The target was a bacterial SnoaL-like domain-containing protein.

Target sequence: MSVVDIEAFNADWLKAWSDKDTERLVSFYSEDTVYMDPQTAGGLKGRGALRTYLQGLFGATPEMVYVPEAVWVIEGGFCGRWICTVGPDGAGGKLRGFDLVLLKDGEITHNEVYVHQLPA

Starting minibinder sequence: SIDVDDVIRSVFLRFYREGGRLAAVVSVEVELDGEVHYVIFRIRFGPGEVDEDDEAARDAIAMREARRRVREFVDEYERQQ

Here is the predicted structure of the unmutated complex.
Amino acid sequence: MSVVDIEAFNADWLKAWSDKDTERLVSFYSEDTVYMDPQTAGGLKGRGALRTYLQGLFGATPEMVYVPEAVWVIEGGFCGRWICTVGPDGAGGKLRGFDLVLLKDGEITHNEVYVHQLPA
Amino acid sequence: SIDVDDVIRSVFLRFYREGGRLAAVVSVEVELDGEVHYVIFRIRFGPGEVDEDDEAARDAIAMREARRRVREFVDEYERQQ
Repeated sequence: MSVVDIEAFNADWLKAWSDKDTERLVSFYSEDTVYMDPQTAGGLKGRGALRTYLQGLFGATPEMVYVPEAVWVIEGGFCGRWICTVGPDGAGGKLRGFDLVLLKDGEITHNEVYVHQLPA
Repeated sequence: SIDVDDVIRSVFLRFYREGGRLAAVVSVEVELDGEVHYVIFRIRFGPGEVDEDDEAARDAIAMREARRRVREFVDEYERQQ
């Protein structure tokens, strides 16, 4: 995939996170995907586990808006850095996140997420 | 019956402001029968409910609620076995 294709993929994918659109977000991932974030340190295996996790997560979290910041193309996928604004009116602060994303046939087969809180 | 502290593997807490009041997202990683489950919920603190500058007090409330929610989860899990 070209850098432009990866940038478009990353933007569409982060939009699904921002919209809390569980079915659209899950559709980016392969059936046998592996997903890890700070809340799922043991990792999730498979699209079904990811869907169940996202349903719970999106039901419990405040508004979160993810904006792409940078993308690095790697063999087999990309790394992306984003800024997330938490809660309305900026009251929840900002997070910076970094994702490793491995792709096969246009689907995410492996996704690792790292997050830290940004100063106000 | 199962002691919830024996099945809690980790607790993730993220505090933030919602409408000028303290809130938290809590995610609890629970292992039952070799399988991992996630219990995720939001706490909205009322006025005077906690000293918002006292991290230990806010953590204690969040952890108490986490154990309560995991107890409910485990009880339901056991009913389905």

All structures and binding effects described here were computed predictions, not measurements.

## Variant 1: F12T

The F12T variant's predicted affinity sank far below that of the parent sequence, the best design so far. Binder Phe12, on strand 1, had rested against target Gln39, whereas the variant could not be placed reliably. Threonine was probably too small to substitute for the ring.

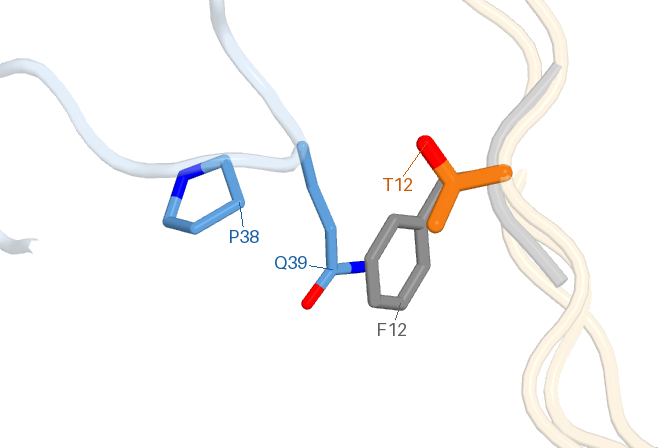
F12T overlaid on the parent pose, with the old side chain gray, the new one orange and target Pro38 and Gln39 blue. Only one of the repeated predictions is pictured each time, with dashes for its possible hydrogen bonds; some don't hold up in repeat predictions, and the text doesn't count them.

## Variant 2: E29D

The binding prediction for E29D was a large loss. Binder Glu29, on strand 2, had hydrogen-bonded to the backbone of target Gly42. Aspartate keeps the charge but is one methylene shorter, so reach may have mattered, although no dependable pose emerged to show this.

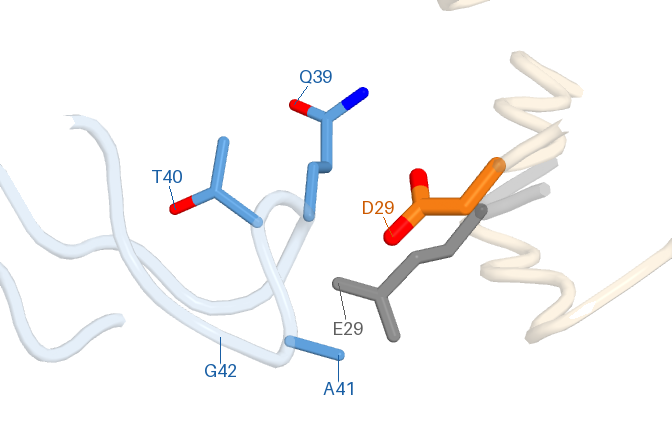
E29D near target Gln39, Thr40, Ala41 and Gly42.

## Variant 3: R14K

With R14K in place, modelled binding was weaker than for the parent sequence. Binder Arg14, on strand 1, had lain against target Leu95; the variant's placement was uncertain. Since lysine is also positive, arginine's larger surface may have mattered more than its charge.

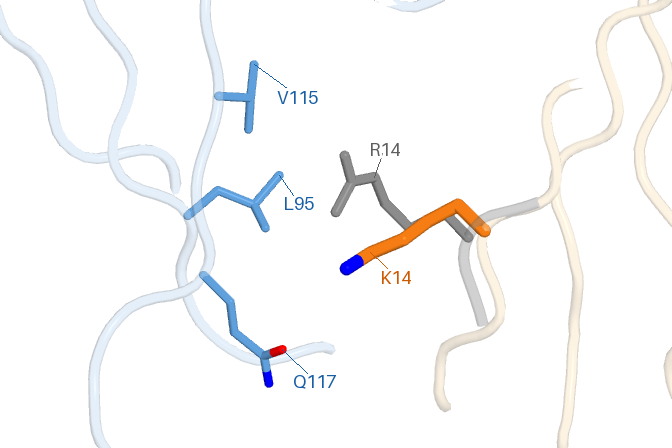
R14K near target Leu95, Val115 and Gln117.

## Variant 4: F41S

F41S was evaluated for its effect on binding, and the prediction was strongly unfavorable. Binder Phe41, on strand 3, had only grazed target Ala60, which hardly explained why the variant lacked a reliable pose. The ring may instead have supported the binder's own fold.

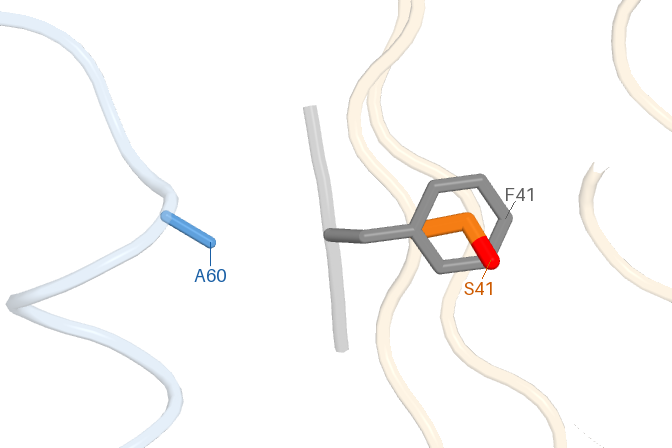
F41S overlaid on the parent pose, near target Ala60.

## Variant 5: F12E, R14I, F41Y

When the binder carried F12E, R14I and F41Y, its computed affinity fell. The original residues had met target Gln39, Leu95 and, marginally, Ala60, respectively. The new contacts could not be established, nor the loss assigned to one replacement.

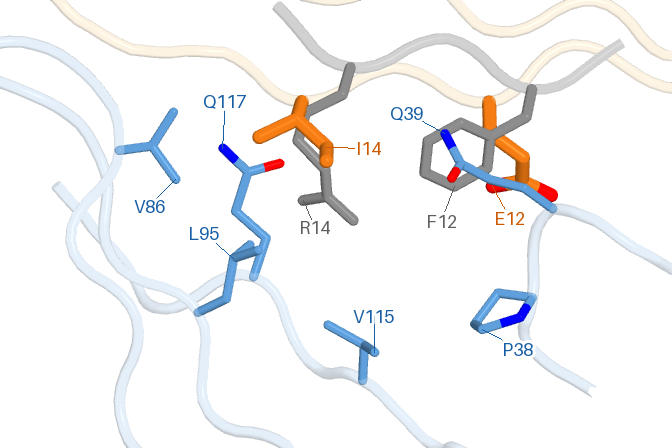
R14I and F12E near target Pro38, Gln39, Val86, Leu95, Val115 and Gln117.

## Variant 6: F12Y, I40T, R42L

Predicted affinity with F12Y, I40T and R42L dropped far below that of the parent sequence, and no trustworthy pose remained. Besides the Phe12 contact, these replacements affected binder strand 3, where Ile40 had nestled among target Tyr53, Gly56, Leu57 and Ala60. Binder Arg42 had hydrogen-bonded to the backbone of target Ala60 and Thr61. Threonine offers less nonpolar surface and leucine's side chain cannot donate hydrogen bonds, but their effects were not isolated.

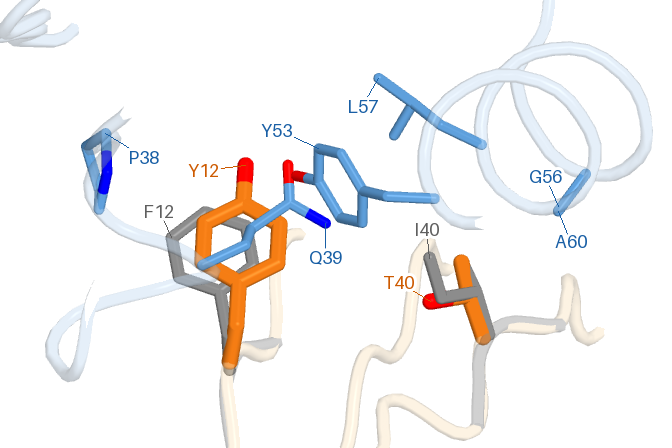
F12Y and I40T overlaid on the parent pose, near target Pro38, Gln39, Tyr53, Gly56, Leu57 and Ala60.

## Variant 7: F12Y

The binding prediction for F12Y alone was a large loss. Adding just a hydroxyl to the ring that met target Gln39 left the binder without a well-defined placement, suggesting little tolerance for extra length or polarity.

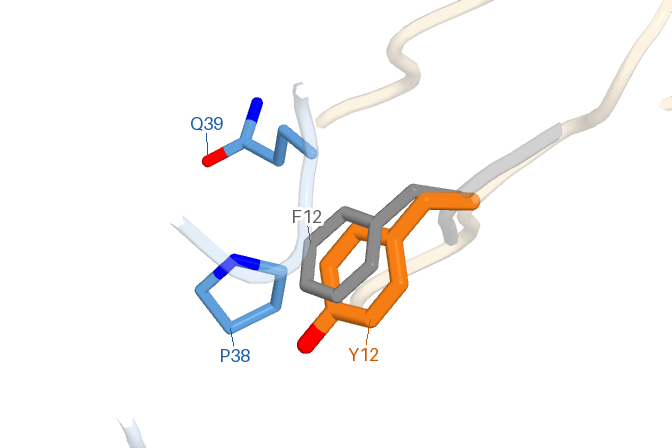
F12Y overlaid on the parent pose, near target Pro38 and Gln39.

## Variant 8: R17W, V25M, E29Q

With R17W, V25M and E29Q in place, modelled binding was much weaker. Binder Arg17, on strand 1, had skimmed target Ala91 and Gly92; on strand 2, Val25 had touched target Thr61 and Glu29 had hydrogen-bonded to target Gly42. Added bulk or altered charge could have contributed, but the uncertain pose left the cause open.

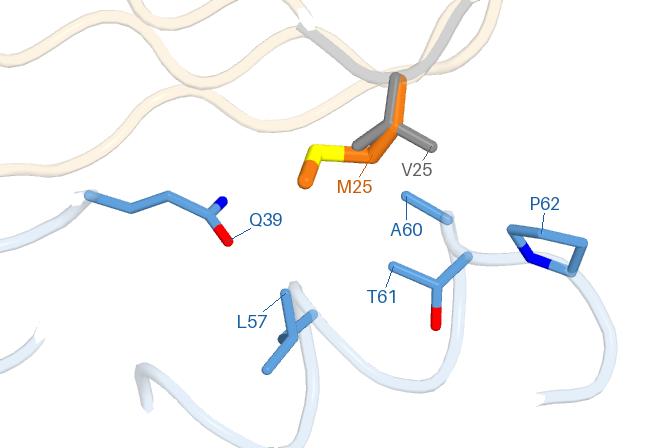
V25M overlaid on the parent pose, near target Gln39, Leu57, Ala60, Thr61 and Pro62.

## Variant 9: R17E

R17E was assessed next, and its predicted effect on binding was strongly unfavorable. Reversing the charge left no credible pose. The faint contacts of binder Arg17 with target Ala91 and Gly92 did not explain this.

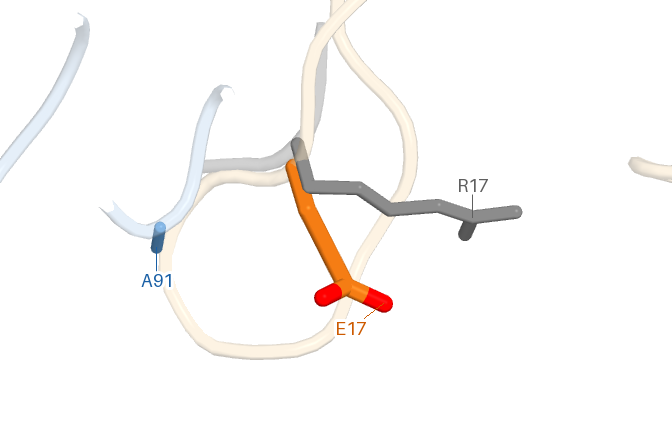
R17E near target Ala91.

## Variant 10: Y16F

When the binder carried Y16F, its computed affinity rose, and the replacement was kept. Binder Tyr16, on strand 1, had contacted target Pro62, Val86 and Gly92; phenylalanine retained the Pro62 and Gly92 contacts. Removing the hydroxyl plausibly lowered the cost of burying the ring in these largely nonpolar surroundings.

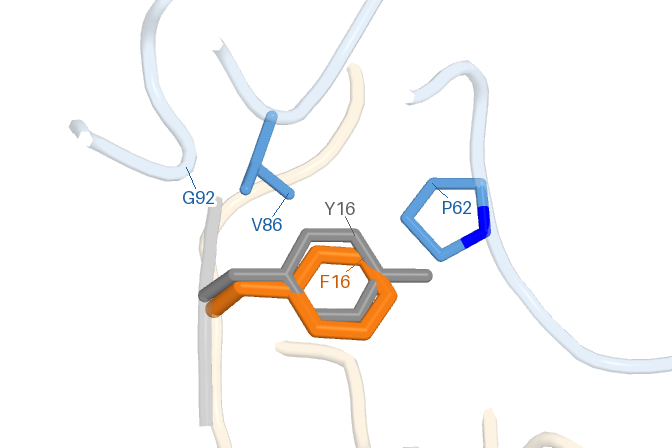
Y16F near target Pro62, Val86 and Gly92.

## Variant 11: R42E

The R42E variant's predicted affinity fell far below that of the parent sequence, which now included Y16F. Binder Arg42 had hydrogen-bonded to the backbone of target Ala60 and Thr61. Glutamate's carboxylate cannot donate to backbone carbonyls, a likely reason that no reliable complex emerged.

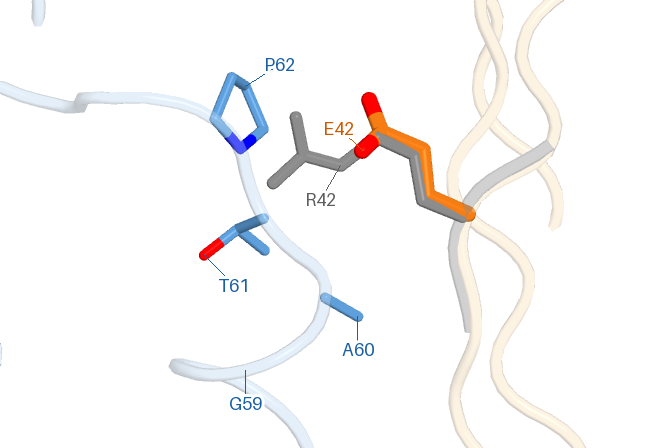
R42E overlaid on the parent pose, near target Gly59, Ala60, Thr61 and Pro62.

## Variant 12: R17P

The binding prediction for R17P was a gain, and it joined Y16F in the parent sequence. Where arginine had only brushed target Ala91 and Gly92, proline settled against Gly92. Its compact ring may have fitted this target loop better or stiffened the binder's backbone, neither of which glutamate would offer.

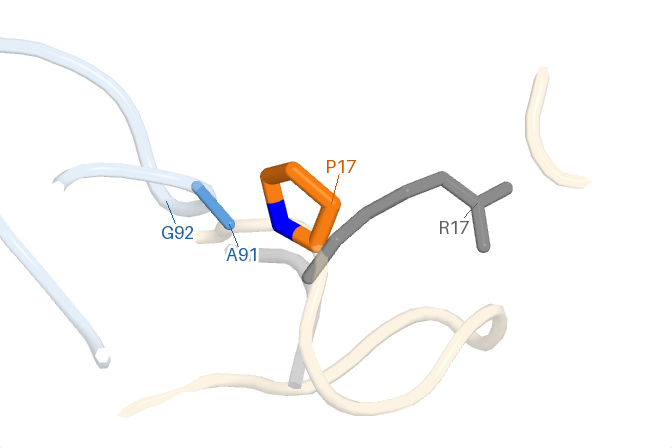
R17P near target Ala91 and Gly92.

## Variant 13: F12T

With F12T in the updated parent sequence, modelled binding was much weaker. Binder Phe12 had covered target Pro38 and Gln39, whereas threonine met target Ala60 in a different pose. The ring therefore appeared to help orient the binder.

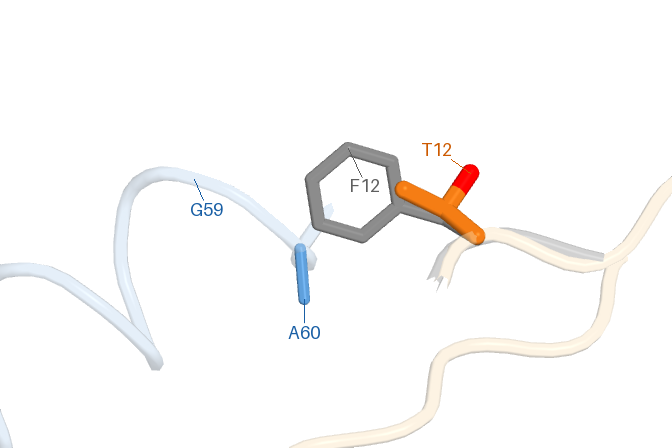
F12T near target Gly59 and Ala60, with the parent binder overlaid on the variant's pose.

## Variant 14: E29D

E29D was also re-evaluated, and the binding prediction was strongly unfavorable. Binder Glu29 now only skirted target Thr40, Ala41 and Gly42, and aspartate lightly touched target Gln39 and Ala41. Binder Ser27 lost a hydrogen bond to target Gln39, while binder Arg14 gained one to target Gln117. Shortening the side chain may have disturbed the fit along this loop, though its own contacts explained little.

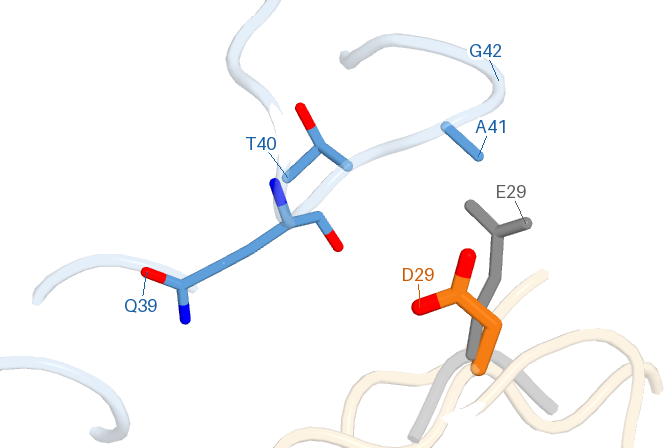
E29D near target Gln39, Thr40, Ala41 and Gly42.

## Variant 15: F12W, P17H, R42Y

When the binder carried F12W, P17H and R42Y, its computed affinity fell sharply. In an altered pose, binder Trp12 met target Gln117 instead of Pro38 and Gln39, and binder His17 grazed target Pro88 instead of resting on Gly92. Binder Tyr42 lay against target Thr61, Pro62 and Met64 without arginine's hydrogen bonds. No single replacement could be blamed.

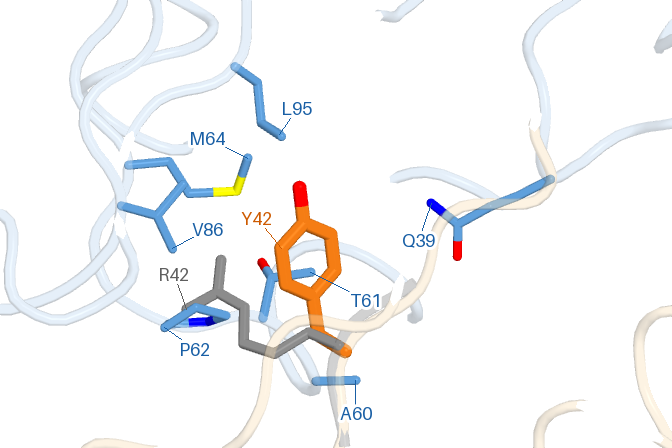
R42Y near target Ala60, Thr61, Pro62 and Met64, with the parent binder overlaid on the variant's pose.

## Variant 16: R14F

The R14F variant's predicted affinity rose above that of the parent sequence, and the replacement was retained. Binder Arg14 had leaned on target Leu95; phenylalanine kept that contact and added target Val86 and Gln117. Together with the lysine result, this suggested that the patch preferred a broad, nonpolar surface.

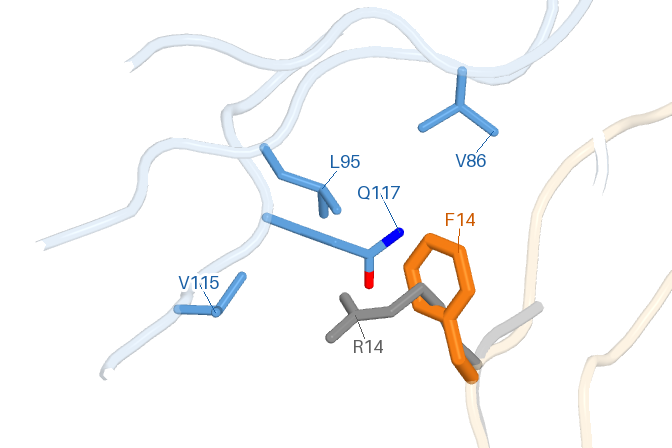
R14F near target Val86, Leu95, Val115 and Gln117.

## Variant 17: F15Y, S27T, E52P

The binding prediction for F15Y, S27T and E52P together was a gain, and all were kept. Binder Tyr15, on strand 1, preserved a hydrogen bond from its backbone to target Gln117. Binder Thr27, on strand 2, contacted target Gln39 as serine had. Binder loop position 52 made no lasting target contact before or after. Elsewhere, binder Val25 gained contact with target Ala60, hinting at a closer fit that could not be credited to any one replacement.

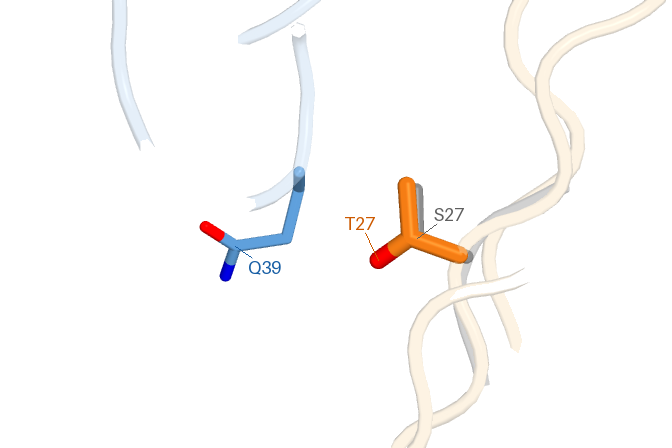
S27T near target Gln39.

## Resulting design and target preferences

The best design combined R14F, F15Y, Y16F, R17P, S27T and E52P. Its interface was modelled with confidence, and its predicted binding was far better than that of the starting design.

Final sequence: SIDVDDVIRSVFLFYFPEGGRLAAVVTVEVELDGEVHYVIFRIRFGPGEVDPDDEAARDAIAMREARRRVREFVDEYERQQ

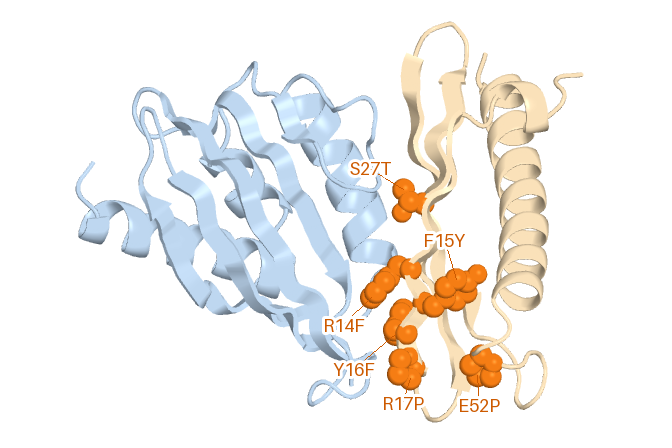
The final complex, with the target pale blue, the binder pale orange and side chains differing from the start as orange spheres.

On binder strand 1, the predictions favored nonpolar rings: Phe12 against target Pro38 and Gln39, Phe14 against target Val86, Leu95 and Gln117, Phe16 against target Pro62 and Val86 in the final model, and Pro17 against target Gly92. Binder position 15 contributed through its backbone.

On binder strands 2 and 3, the favored design placed compact Val25 against target Ala60 and Thr61, and Thr27 against target Gln39. The binder's aromatic Tyr38, never varied, and aliphatic Ile40 covered the patch around target Leu44, Tyr53 and Leu57. Binder Arg42 supplied a long hydrogen-bond donor for the backbone of target Ala60 and Thr61.

The predictions argued against shrinking or hydroxylating binder Phe12, placing lysine at position 14, or placing glutamate at 17 or 42. They also favored keeping binder Glu29 and Phe41, where smaller side chains were costly despite sparse contact with the target.